# Design review: a minibinder for an RTX toxin-activating acyltransferase

## The site

This site poses a problem of mixed chemistry. Aromatic and aliphatic side chains on the target's strands and a neighbouring helix lie among arginines and lysines, so a binder has to cover a greasy surface while accommodating the positive charge around it. The target was an RTX toxin-activating lysine-acyltransferase from unclassified Roseateles, possibly one domain of it, and the binder was a three-helix, 74-residue miniprotein.

Target sequence: MKGEADVNHRRANEDIGAMVRFAGARPSHGGTSLARFSHALSFAHGLGQTKVFYNGFGQCTGFVVWALLVPDVERRVIRTKRLELHDFEWNEGDSLWIIDFLTRPGSLRPALEYMRDELFKDYRTVSYGRNRNGELVFKRAGRDSKSAFWSSAGDPSREGT

Starting binder: SEEIEDVGGAAWFFFGLAIQPILGLPDPEEKKRLVRITYEEVLEEAKEAGASEEALEALESLFEEVLEEIEAES

Co-folded model of the target and the binder:
């Protein structure tokens, strides 16, 4: 076990800073303060529910942030069409939801492969909110071997549950 | 009537996921540019992975839908 507390602390500060810089290049809800957004990222990072991708030069090439929802929270999110979580809701359950995902051009494949094959390998579904004309539309992908994006087929007619 | 779409394993699922941060940008021309870059990357990956013709058509259809959505917002 690598128990380097200084290395872990420095990595945590670098991770949060990298995510904030990438998020800062985009508007978030047209007025969400940097402080509120930074809190959410720092909170998720403390739960171990972020992953920042770095190239060989130590530069951030992307990140992913996720939550693990219980059915009640999931139903509220779907009903309200608002992916807004109280701090205690981020890790109450087992339903995997991607909250934020960003990569540089050219870095998408390594991130997706890692998410599919390592980070989320034990989850049967992955969900996210797609913005469609200002309204969230929710998508979910089943993880069975025949329908996984990078593992067996890219045919929509062969979807798993 | 469906509250959530249950789709899996398709190239277009991951394309849709990857563009969500882009769709929050204020400039429609920048949105379209970045969406196209993302589409081209996913398309290349899907072809390398041996995606079926139907999967590539579904991906292209979603890409065109997204471009139309961006135009409708502007």

All structures and binding effects described here were computed, not measured. Each step applied one or two swaps to the parent, meaning the best binder up to that point.

## Helix 2 and the target's helical face

Step 1, E48→A, was predicted to be neutral. The glutamate in binder helix 2 had formed a salt bridge with target R109, whereas alanine made no lasting contact. Binder E45 also paired with that arginine, which may explain why the bridge was dispensable. The parent was kept.

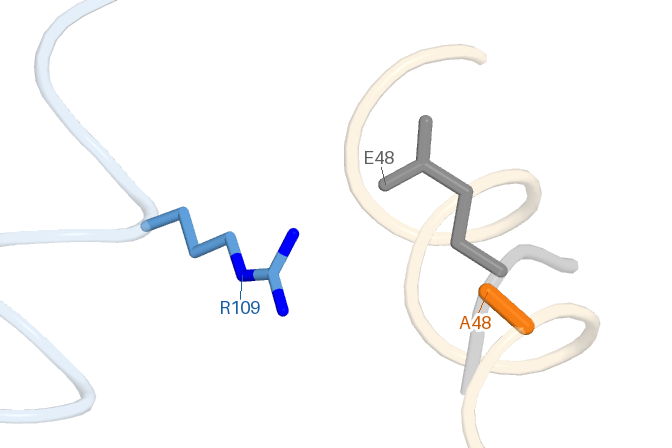
E48→A beside target R109, with the old side chain in gray, the new one in orange and target residues in blue. In every panel, a dashed line is a polar contact in that particular model; the text counts only contacts that most of the models share.

Step 2, E41→L, was expected to hurt. This helix 2 glutamate had hydrogen-bonded to the backbone of target G106 and rested against G106 and L108. Leucine cannot make that bond, a plausible reason why the variant could not be placed reliably on the target.

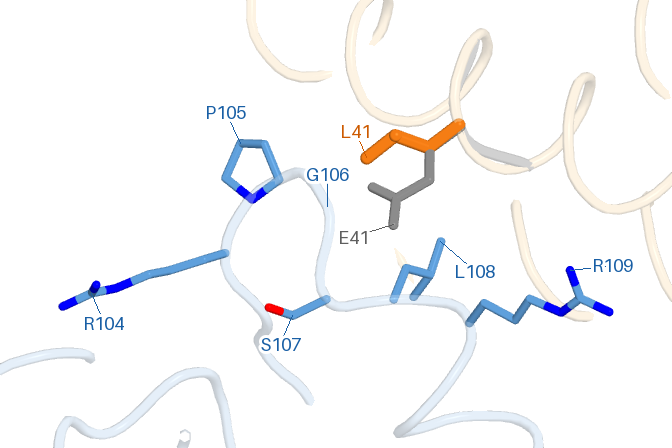
E41→L overlaid on the parent's pose, near target G106, L108 and R109.

In step 3, D6→E with A49→L, the modelled interaction got stronger. In the binder's N-terminal loop, the longer glutamate lay against target R140, which aspartate had only grazed. In helix 2, leucine brushed target R116, A153 and G154, where alanine had made no sustained contact. Extra reach may have helped at either position, and both swaps passed into the new parent.

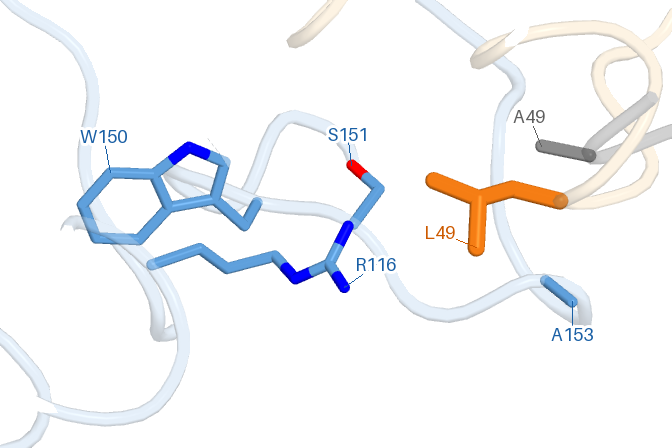
A49→L with target R116, W150, S151 and A153.

Step 4 combined G8→E and E45→R and was predicted to bind far worse, with no dependable docking arrangement. G8, in the N-terminal loop, had skimmed target K146 and S147. E45, in helix 2, had bridged to target R109 and R116. An arginine there would replace attraction with repulsion, although this pair could not establish which swap was responsible.

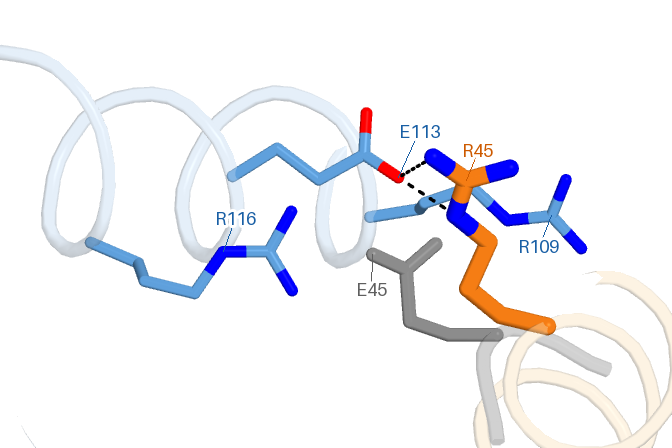
E45→R among target R109, E113 and R116.

## Helix 1 and neighbouring contacts

Step 5, F14→Y, was predicted to be deleterious. The phenylalanine in binder helix 1 had nestled against target L112, F149 and W150, and the tyrosine variant's position was uncertain. A hydroxyl is costly to bury without a partner, so this nonpolar patch may have lacked either the room or a hydrogen bond for it.

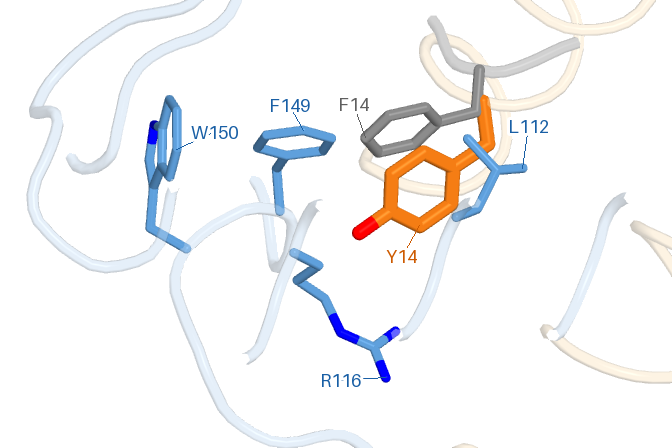
F14→Y with target L112, R116, F149 and W150.

With G24→V and L34→E in step 6, the modelled interaction became much weaker and its geometry unreliable. G24, in helix 1, had only fleeting contact with target S28, as did L34, in helix 2, with target R26 and P105. Such marginal contacts did not explain the loss; disruption of the binder's own fold was one possibility.

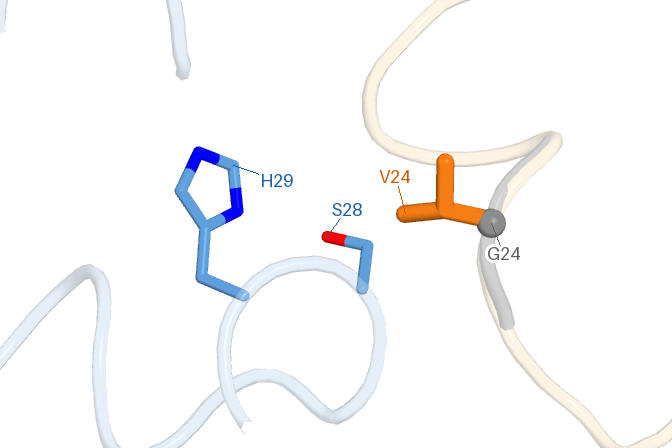
G24→V overlaid on the parent's pose, beside target S28 and H29.

## Helix 2 at the start of the target helix

Step 7, E41→T, was predicted to bind worse. Threonine retained contact with target L108 but lost both the contact and the backbone hydrogen bond with G106. Together with the leucine result, this suggested that the position needed length as well as a hydrogen-bond acceptor.

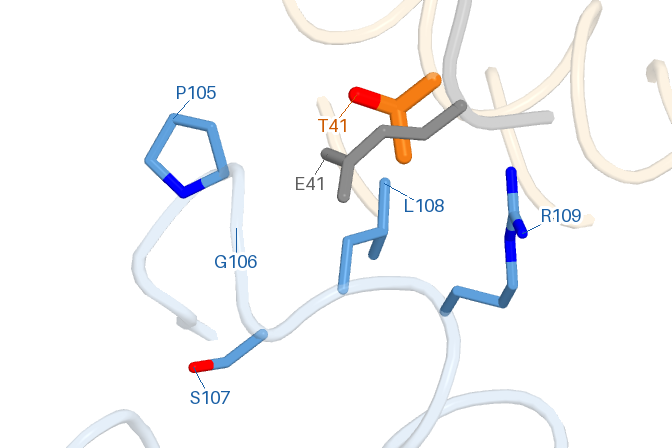
E41→T next to target residues P105 through R109.

Step 8, E45→R alone, was expected to hurt greatly. The glutamate's salt bridges with target R109 and R116 were no longer possible, and no trustworthy pose emerged. Although target E113 lay close by, the two arginines apparently dominated the local electrostatics. This swap was enough to account for step 4, leaving the effect of G8→E unknown.

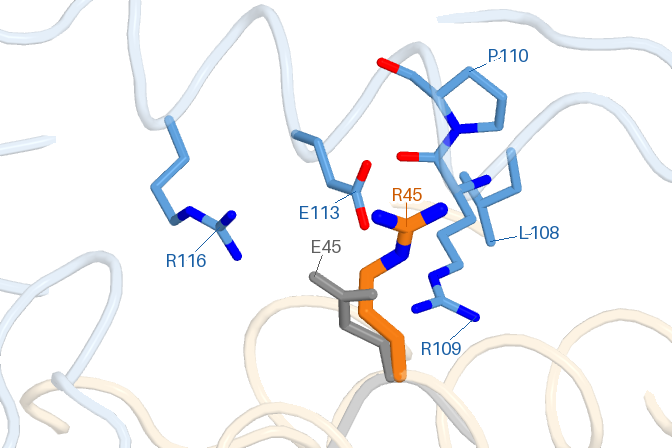
E45→R overlaid on the parent's pose, near target R109, E113 and R116.

## The N-terminal loop and helix 1 along the strands

Step 9 paired E6→W with F14→I, and the modelled interaction weakened. Tryptophan kept the contact with target R140 and added T125 and A141. Isoleucine still met target L112 and F149 but no longer reached W150. The binder also shifted, separating its L25 from target P27. Losing the aromatic ring may have mattered, but the tryptophan could equally have caused the shift.

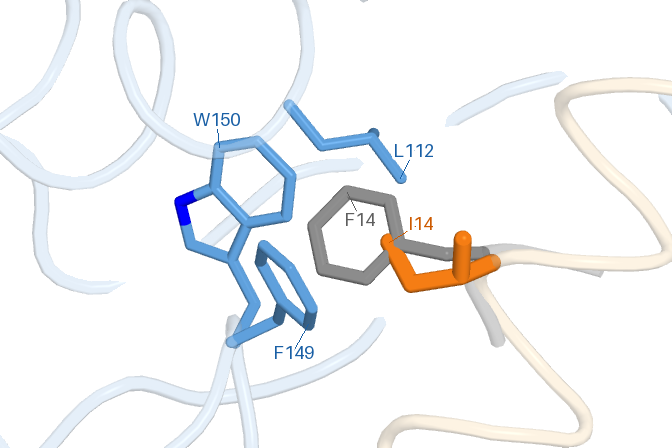
F14→I with target L112, F149 and W150.

Step 10, I4→W with G16→V, was predicted to be strongly deleterious. Binder I4 had fitted among target I78, W97, F138, K139 and R140, while G16 in helix 1 lightly touched target Y128. The variant had no credible placement. Tryptophan could have overfilled the isoleucine's niche, or the branched valine could have crowded the target's tyrosine.

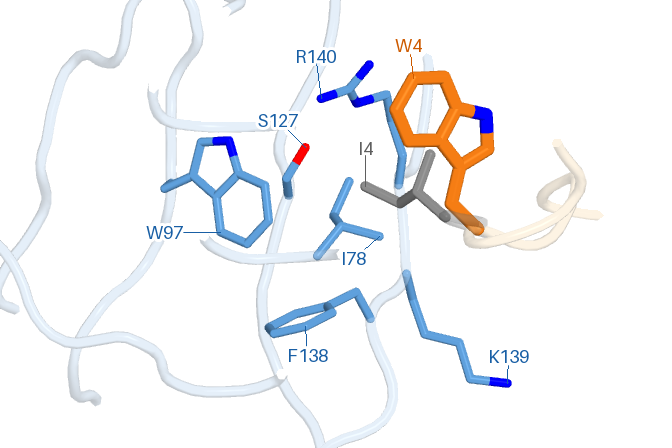
I4→W among target I78, W97, F138, K139 and R140.

Step 11, L23→T, left predicted binding essentially unchanged. Both side chains made only glancing contact with target N131, so this helix 1 position seemed to contribute little. The parent kept its leucine.

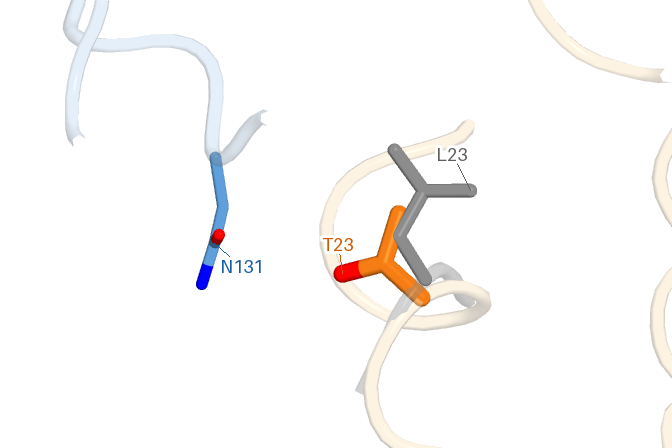
L23→T beside target N131.

## Contacts across the target's helix and sheet

For step 12, G8→E with E41→F, the prediction was much worse binding, without a well-defined pose. Phenylalanine could not replace the glutamate's hydrogen bond to target G106, consistent with the earlier losses at position 41. The added charge at position 8, near target K146 and S147, again could not be judged separately.

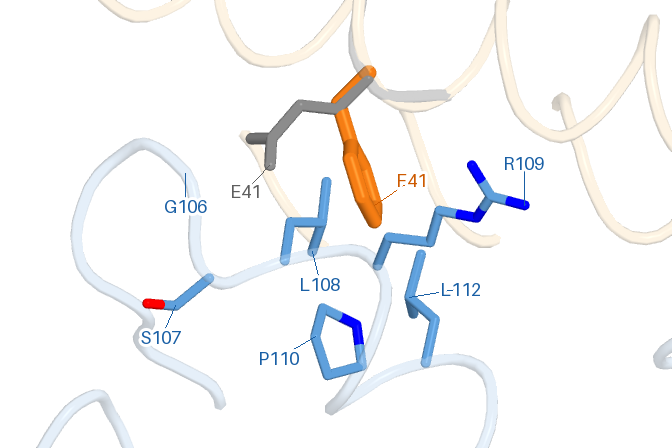
E41→F overlaid on the parent's pose, near target G106, L108, R109 and L112.

Step 13, L17→Y with Q20→K, was expected to hurt badly. In helix 1, L17 had sat against target I98, F101 and Y128, and its backbone had hydrogen-bonded to Y128. Q20 had contacted target Y128 and R130 and bonded to the N131 backbone. The variant's placement was doubtful, perhaps because tyrosine brought bulk and polarity into a nonpolar pocket, or because lysine faced R130.

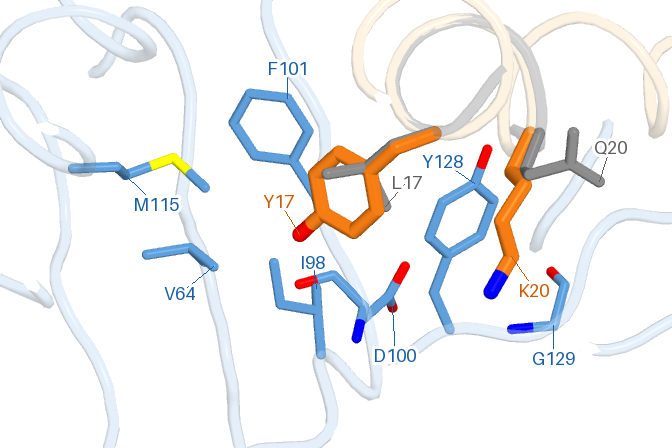
L17→Y and Q20→K overlaid on the parent's pose, with target I98, F101, M115 and Y128.

In step 14, G16→D made the modelled interaction much stronger. Where glycine had just grazed target Y128, aspartate lay against it, hydrogen-bonded to it through both side chain and backbone, and formed a salt bridge with target R130. A short acid appeared well matched to this tyrosine and arginine pair.

Nearby contacts rearranged too. Binder V7, F13 and F14 gained contact with target A141, S127 and M115, respectively. The backbone bonds from binder F13 and L17 to Y128 disappeared, as did Q20's bond to target N131. This variant became the parent.

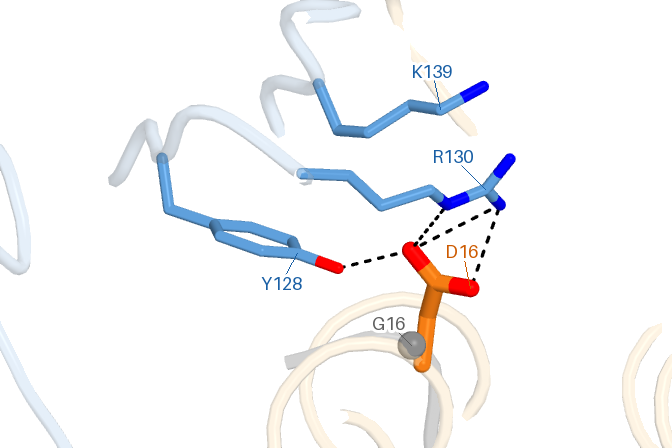
G16→D with target Y128, R130 and K139.

Step 15, L17→K with E45→M, was predicted to bind far worse. Lysine stayed against target F101 and Y128 but lost I98. Methionine touched target R109, L112 and W150 but gave up the salt bridges. As the pose shifted, binder A11 met target W150 and D16 leaned on R130, while F13 traded target S127, K139 and R140 for I98. Burying a charge and removing ion pairs were both plausible costs, which the new contacts apparently did not repay.

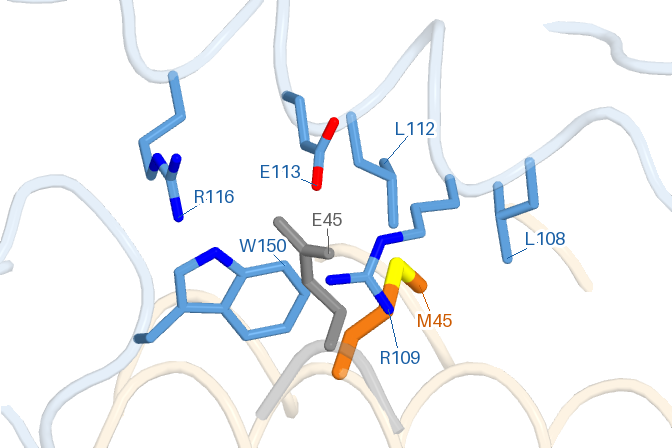
E45→M with target R109, L112, E113, R116 and W150.

## The N-terminal loop and helix 2

Step 16, G8→A, was predicted to be beneficial. Neither residue had a persistent target contact in this background, and binder E45 lost its close packing with target R109, so the contacts offered no explanation. Alanine may have restrained the backbone just ahead of helix 1. The swap was carried into the parent.

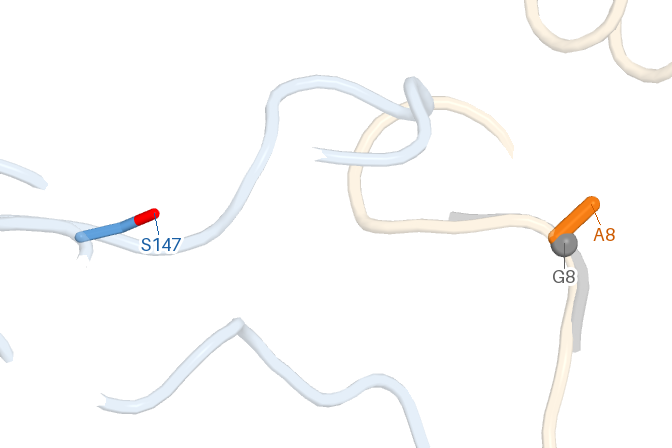
G8→A near target S147.

After I4→V and E41→Y in step 17, the modelled interaction was far weaker and could not be positioned with confidence. Valine would fill less of the niche by target I78, W97 and F138. Tyrosine displaced a glutamate that by then hydrogen-bonded to the backbone of target G106, L108 and R109, probably capping the start of that helix. Either change could have contributed.

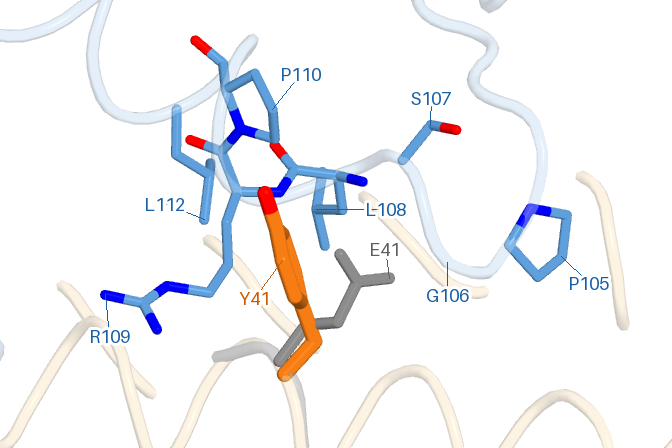
E41→Y overlaid on the parent's pose, near target G106, L108, R109 and L112.

Step 18, I37→V with E45→R, was predicted to be highly deleterious, and the pose was unresolved. I37, in helix 2, had rested on target P105, and E45 still bridged to target R109 and R116. Reversing that charge had already caused a large loss alone, so little could be inferred about the valine.

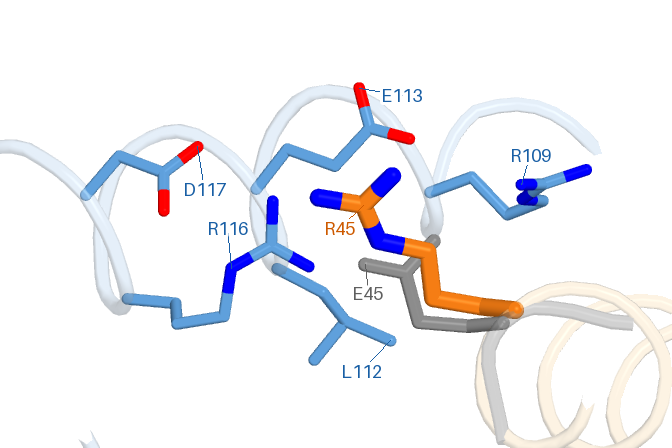
E45→R overlaid on the parent's pose, near target R109, E113, R116 and D117.

## The resulting interface

The best design came from step 16 and carried D6→E, G8→A, G16→D and A49→L. It was predicted to bind far better than the start, with a confidently modelled interface.

Final binder: SEEIEEVAGAAWFFFDLAIQPILGLPDPEEKKRLVRITYEEVLEEAKELGASEEALEALESLFEEVLEEIEAES

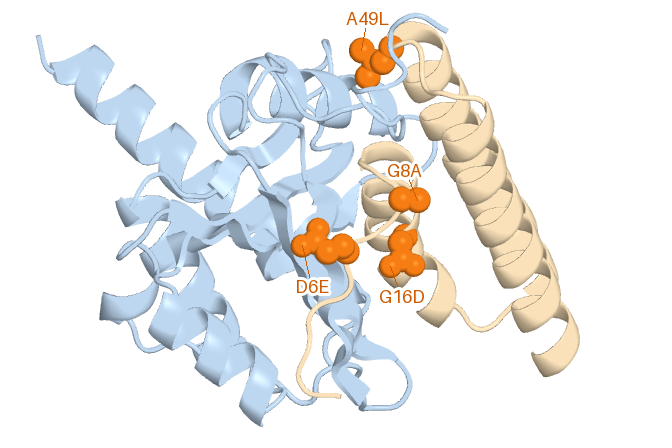
The final complex, with the target in pale blue, the binder in pale orange and the side chains that differ from the start as orange spheres.

## What the target wants

The predictions favored a nonpolar centre on binder helix 1: F13 along the target strands by V126 and Y128, F14 against target L112, M115 and W150, and L17 against target I98, F101 and Y128. In the loop, I4 filled the niche by target W97 and F138, while E5 and V7 made backbone bonds to the target's F138–R140 strand. Among these positions only 14 was changed alone, and there phenylalanine was preferred to tyrosine.

Around that centre, the predictions favored acids with specific partners: D16 for target Y128 and R130, E41 for the backbone at target G106–R109, and E45 for target R109 and R116. Alanine was preferred to glycine at position 8, E6 and L49 were favored as a pair, and positions 23 and 48 tolerated the swaps tried. The clearest things to avoid were arginine at 45, a nonpolar or short side chain at 41, and an added hydroxyl at 14. Resizing I4 or making L17 polar was also disfavored, though only in combination with other swaps.